The starting design is a 63-residue, three-helix minibinder directed at a DUF2313 domain-containing protein from Eubacteriales.

Target sequence: MENKQKPVERETRQLIQTYNVLLKSQIYAYFAKTQRDHFVGRTFKTLEKEKQIYIHQDLEMAAINEEAFKARNVGTLQAFWVLLDIMDQKEVDQHFLASKEEYPVRIVLCGEGEIYDILHVSENEVQVTNNLFTRKMTDDCGHIVIVEKPGYIHEIRIPDVLGFCTVKEGGEIEYYRNADG

Starting binder sequence: ASKEIFMQLLNQLKGDIAILRKEDPKLAQKKIEQAKRLAAKFKKDFPNDPEAQQFLKDFYDFL

Structure prediction before any mutation:
Amino acid sequence: MENKQKPVERETRQLIQTYNVLLKSQIYAYFAKTQRDHFVGRTFKTLEKEKQIYIHQDLEMAAINEEAFKARNVGTLQAFWVLLDIMDQKEVDQHFLASKEEYPVRIVLCGEGEIYDILHVSENEVQVTNNLFTRKMTDDCGHIVIVEKPGYIHEIRIPDVLGFCTVKEGGEIEYYRNADG
Amino acid sequence: ASKEIFMQLLNQLKGDIAILRKEDPKLAQKKIEQAKRLAAKFKKDFPNDPEAQQFLKDFYDFL
């Protein structure tokens, strides 16, 4: 029991460092996949006491520091829920927060030799997104696109989209059929 | 995926492999095979890019 606590602490710190800020519930869900979620409560207390993370009590979020918490991005938080769902379906070997240059990609992952990215596209970003994907793209990446509502999915023109989805505040994901495909 | 994404993925695997060769050689071999598959995809997508060519040469030398 004690020997399994330290690896969870290390892995939790790594997750928060990778994504800068996550919901505590997302971290619980991550470890629940391997029945290690009962270590997470103590982990948050230890890492906060050691000043390795910042905990925002009211929003129940864990960040690398208060500045990272203030810079939190809803699209990235939603993308992490989609990542967790993909982990239920396939082995995910690597995942990371996309750099700003990869806009509108939020998370990149690799699983079973295939690369996927998770995009977040607001209604007012549809035209910019279409222009970016019309001009230059590679074919060796599966695209999963988060939208705020399904009403504008038909306007999004990204080739080879695997799926569109919405993500509710509690992490519930609803997938929609690609209307063009 | 962009050239930068391929290099980031392969660099992460390189770091993992360097550690695992000492600690868990069987898992290191699994990571090496994954890296080879990704490197092949990188070469396929960027066959004439000098930066990608040099990165891949250095990466295979590491393996």

Every structure and every effect on binding described here is predicted by computation, not measured.

Helix 1 of the binder lies against the target's strands, where Ile5, Phe6, Gln8 and Leu9 together cover target Phe96, Val108 and Ile115, and Gln12 and Leu13 meet target Gln94. From helix 2, Leu38 touches target Cys110 and Ile115, and Lys41 forms a salt bridge with target Glu114. Binder Glu4 and Asp45 lie near target Glu102 and Asp140, respectively.

## Design 1: Q8F

Q8F ranks far worse than the starting design. Gln8 in helix 1 rests on target Phe96, so an aromatic ring might seem a natural partner, but the mutant cannot be placed reliably on the target. There are therefore no new contacts to explain the result.

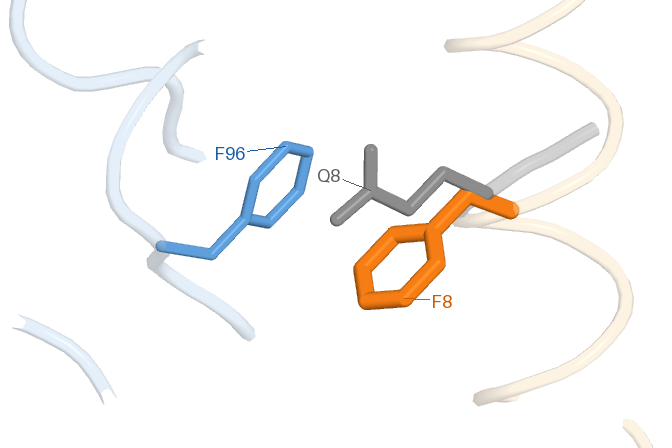
Q8F beside target Phe96, with the old side chain in gray, the new one in orange and the target in blue. These views use one predicted model apiece and draw its polar contacts as dashes; the text follows the consensus of the predictions, so the two can differ.

## Design 2: Y60E

With Y60E, the binder ranks better than the start, and the mutation is carried forward. Neither residue at this helix 3 position keeps contact with the target, and binder Gln34 loses its hydrogen bond to target Asp93. The contacts do not explain the gain.

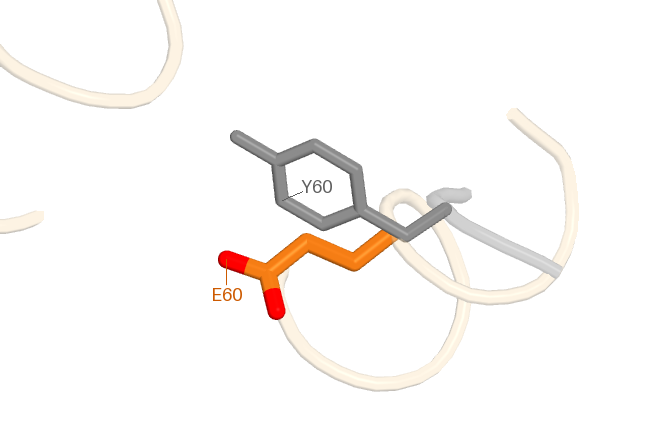
Y60E, with no target residue near enough to be drawn.

## Design 3: Q8N

Q8N ranks worse than the best design so far, design 2. Asparagine keeps the amide and still touches target Phe96. Being one methylene shorter, it may cover the ring less well.

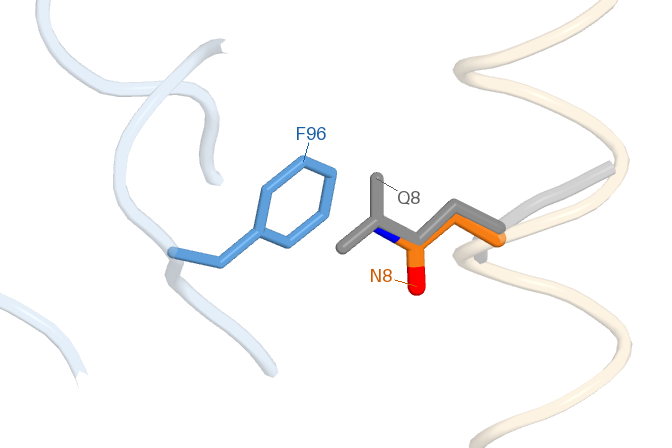
Q8N next to target Phe96.

## Design 4: D45Y

Introducing D45Y gives a worse rank than design 2. Tyrosine removes a helix 2 negative charge from beside target Asp140 and lies against both Asp139 and Asp140. However, binder Gln34 loses contacts with target Asp93 and Gln94, and binder Leu38 leaves target Cys110. The large ring may shift helix 2 enough to outweigh any relief of repulsion.

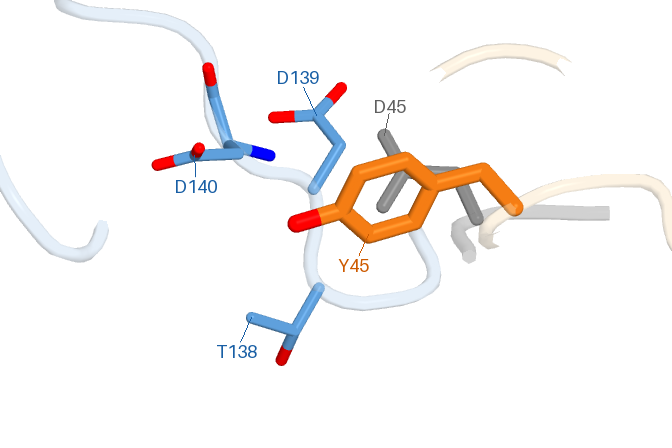
D45Y with target Thr138, Asp139 and Asp140.

## Design 5: F6L/K44T

The pair F6L/K44T ranks worse than design 2. Binder Phe6 sits against target Ile115, which the smaller leucine only grazes. Thr44 gives up the faint contact of Lys44 with target Asp140, and the salt bridge from binder Lys41 to target Glu114 also disappears. Either mutation could be responsible.

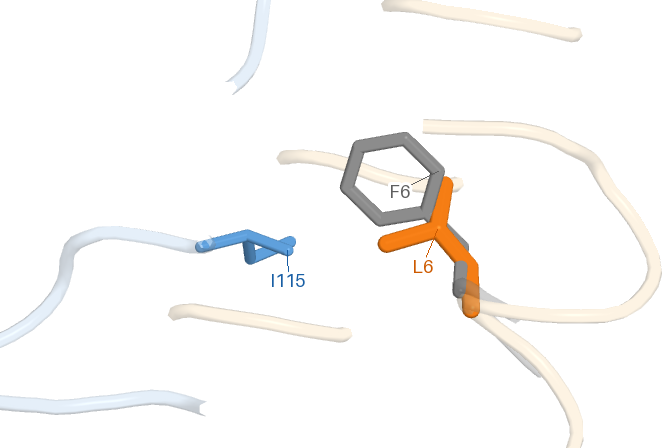
F6L beside target Ile115.

## Design 6: K41Y/D45V

K41Y/D45V ranks far worse than design 2. The mutations remove both the lysine paired with target Glu114 and the aspartate near target Asp140, and no dependable binding arrangement emerges. Loss of the salt bridge is a plausible cause, although the two effects cannot be separated.

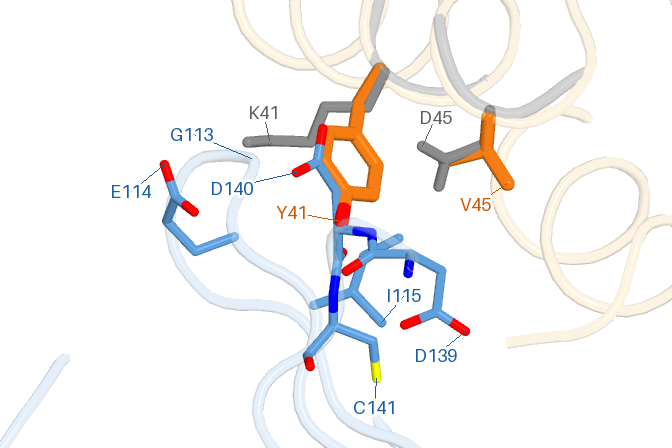
K41Y/D45V laid onto the earlier design's pose, near target Glu114, Ile115, Asp139 and Asp140.

## Design 7: Q8K/D45K

Q8K/D45K ranks better than design 2 and becomes the best design so far. Lys8 rests on target Phe96 as glutamine did, while Lys45 replaces a like-charge encounter with a salt bridge to target Asp140. Binder Ala1 trades its earlier contacts for a backbone hydrogen bond to that aspartate, which Phe6 now touches too. Binder Leu9 reaches target Cys110, and Glu4 is no longer close to target Glu102. The charge reversal suits this acidic edge, but this comparison alone cannot divide the credit.

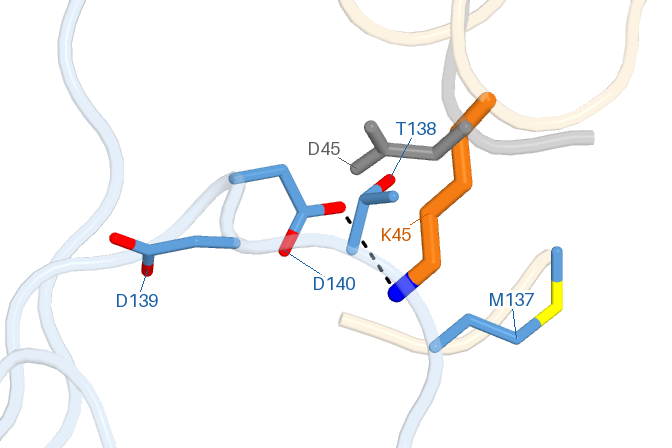
D45K with target Met137, Thr138, Asp139 and Asp140.

## Design 8: F6L/L13F

Against design 7, F6L/L13F ranks worse. In helix 1, Leu6 keeps the contact with target Ile115 but loses Asp140, while Phe13 touches target Asp93 as well as Gln94. On helix 2, Lys31 stops resting on target Asp93, and Gln34 exchanges target Glu112 for a hydrogen bond to Asp93. Reduced reach at position 6 or added bulk at position 13 could account for the decline.

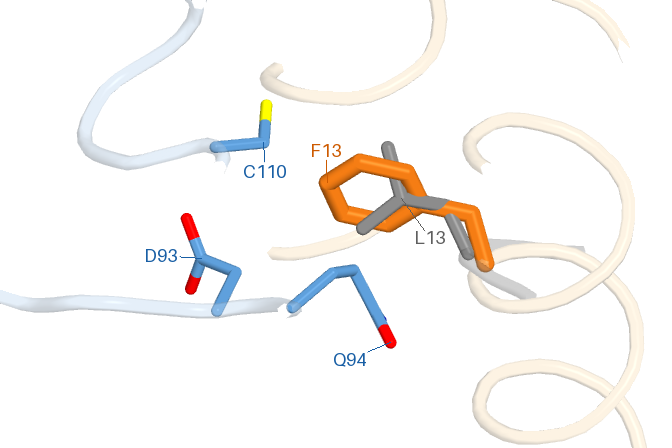
L13F among target Asp93, Gln94 and Cys110.

## Design 9: R37H

R37H ranks worse than design 7. Arg37 in helix 2 donates a hydrogen bond to the backbone of target Glu112 and lies over Gly113. Histidine stays on the glycine but bonds to target Glu114 instead. The longer, positively charged arginine probably suits this acidic turn better than a mostly neutral ring.

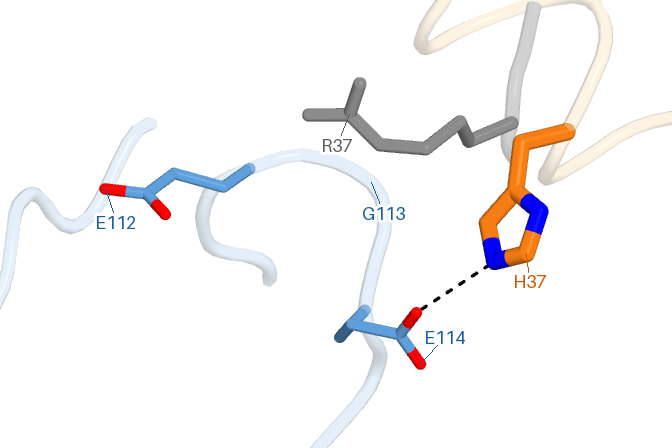
R37H with target Glu112, Gly113 and Glu114.

## Design 10: A1K/K41L

Together, A1K/K41L rank far worse than design 7. Beforehand, the N-terminal Ala1 makes a backbone hydrogen bond to target Asp140, and Lys41 pairs with target Glu114. The mutant's placement is too uncertain to assign contacts. As in design 6, a steep drop accompanies removal of Lys41, although A1K may contribute.

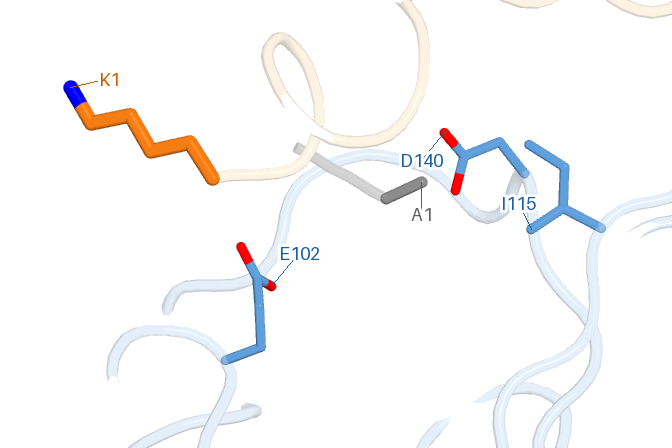
A1K superposed on the earlier design's pose, with target Glu102, Ile115 and Asp140.

## Design 11: F6R/K8I

F6R/K8I ranks about level with design 7 and is not carried forward. Arg6 preserves the contact with target Ile115 and forms a salt bridge with Asp140, while Ile8 takes over from lysine on target Phe96. Elsewhere, binder Glu4 again approaches target Glu102, and binder Asp16 loses a hydrogen bond to target Gln94. Gains and losses may cancel.

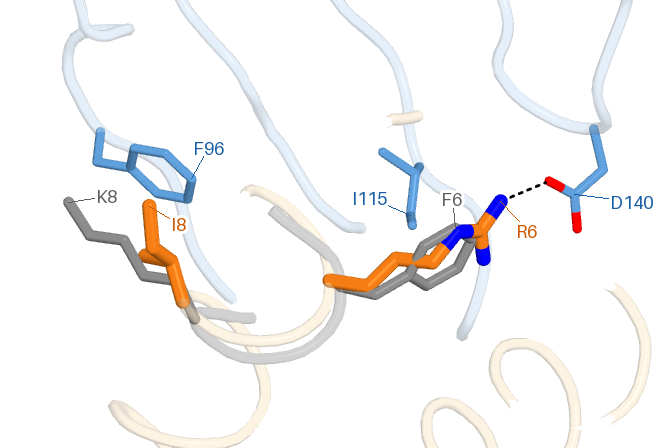
F6R/K8I with target Phe96, Ile115 and Asp140.

## Design 12: K8Q

The reversion K8Q ranks worse than design 7. Since Lys45 stays, this isolates a benefit from Lys8. Both side chains touch target Phe96, but lysine may offer a better combination of aliphatic length and positive charge for an aromatic ring on an acidic surface. Contacts also shift around target Gln94, which gains hydrogen bonds from binder Leu9 and Gln12 and loses that from Asp16.

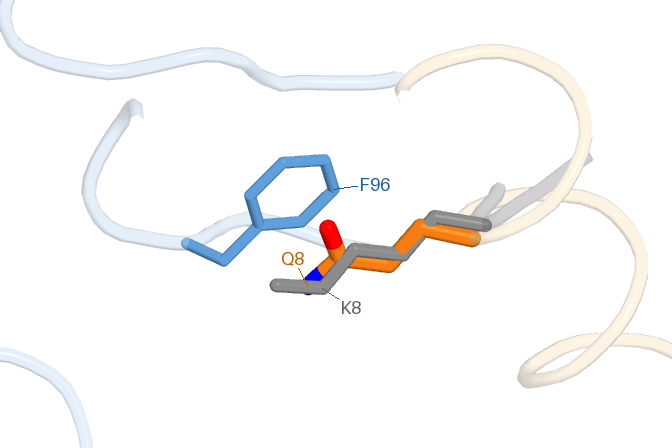
K8Q beside target Phe96.

## Design 13: K30N/K41Q

With K30N/K41Q, the design ranks far worse than design 7. Helix 2 loses the salt bridges from Lys30 to target Glu91 and from Lys41 to target Glu114. Asn30 makes no lasting contact, and Gln41 bonds to the backbone of target Gly113. Neutral amides appear to be poor substitutes for these charges, though neither mutation is tested alone.

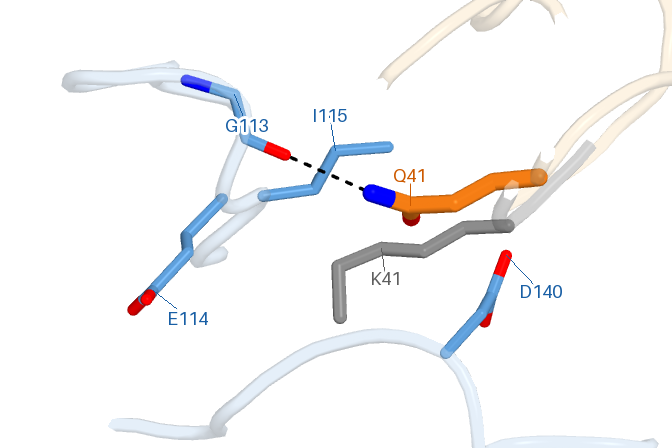
K41Q with target Gly113, Glu114, Ile115 and Asp140.

## Design 14: Q12M

Q12M ranks better than design 7 and is carried forward. Gln12 in helix 1 leans on target Gln94, whereas methionine spans both Gln94 and Phe96. Binder Ile5 also gains contact with target Phe96, and Leu13 with target Cys110. The flexible, nonpolar side chain probably extends the hydrophobic face of the helix without crowding it.

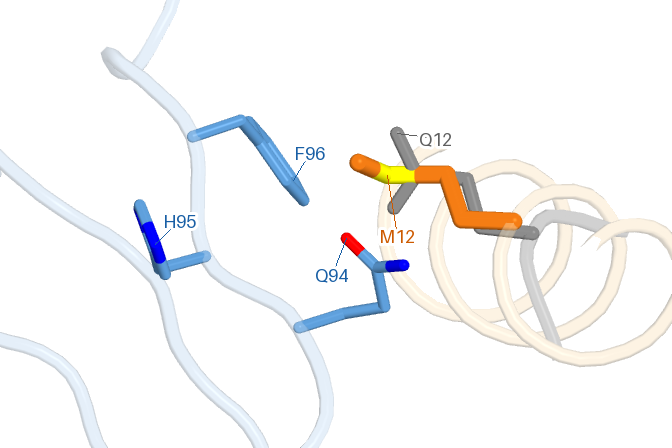
Q12M with target Gln94, His95 and Phe96.

## Design 15: L13F

On its own, L13F ranks worse than the best design so far, now design 14. The ring keeps leucine's contacts with target Gln94 and Cys110 and adds Asp93. Binder Lys31, however, no longer lies against that aspartate and loses its salt bridge to target Glu91. Lys31 also loses contact in design 8, suggesting that the ring displaces a useful lysine.

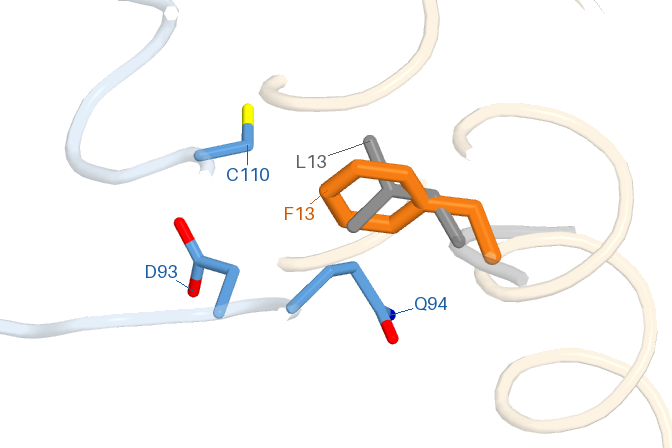
L13F beside target Asp93, Gln94 and Cys110.

## Design 16: L9F

L9F ranks far worse than design 14. Leu9 sits at the center of the interface, among target Phe96, Cys110 and Ile115. Phenylalanine touches these and also target Gln94, Val108 and Leu109, while binder Leu13 loses target Cys110. A wider set of contacts need not mean a better fit, and the ring may be too large for a space that leucine already fills.

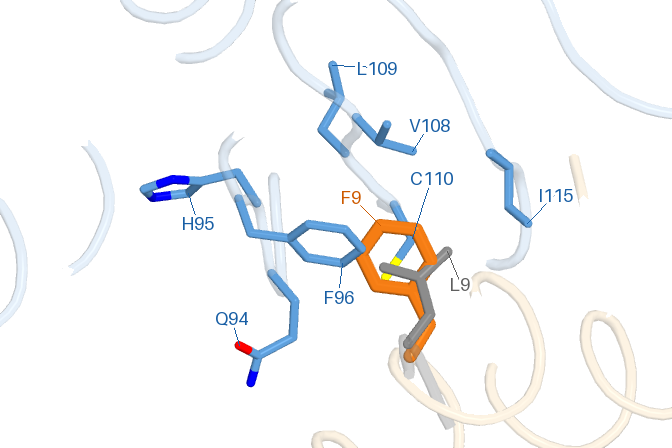
L9F among target Gln94, Phe96, Val108, Leu109, Cys110 and Ile115.

## Final design and interface preferences

The best design overall is design 14, which carries Q8K/Q12M/D45K/Y60E. It ranks far better than the start, and its interface is predicted with confidence.

Final binder sequence: ASKEIFMKLLNMLKGDIAILRKEDPKLAQKKIEQAKRLAAKFKKKFPNDPEAQQFLKDFEDFL

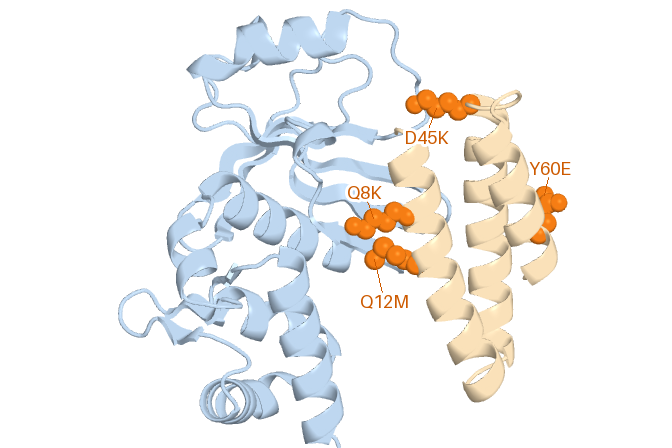
The final complex, with the target in pale blue, the binder in pale orange and the side chains that differ from the start as orange spheres.

The predictions favor a largely nonpolar face on helix 1, with Ile5, Phe6, Leu9, Met12 and Leu13 covering target Phe96, Val108, Cys110 and Ile115. Leucine is preferred to phenylalanine at positions 9 and 13. Beside target Phe96, methionine at position 12 and lysine at position 8 each outrank glutamine.

Around this patch, the predictions favor long, positive side chains facing the target's acidic rim: binder Lys30 and Lys31 at target Glu91 and Asp93, Arg37 at the Glu112 backbone, Lys41 at Glu114 and Lys45 at Asp140. Every design that replaces Lys41 ranks far worse, although each carries a second mutation. Away from the interface, glutamate is preferred to tyrosine at position 60, for reasons the contacts do not reveal.

The changes to avoid, according to these predictions, are phenylalanine at binder positions 8, 9 and 13, tyrosine at 45, shorter replacements such as Asn8 and His37, and removal of the helix 2 charges that pair with the target's carboxylates.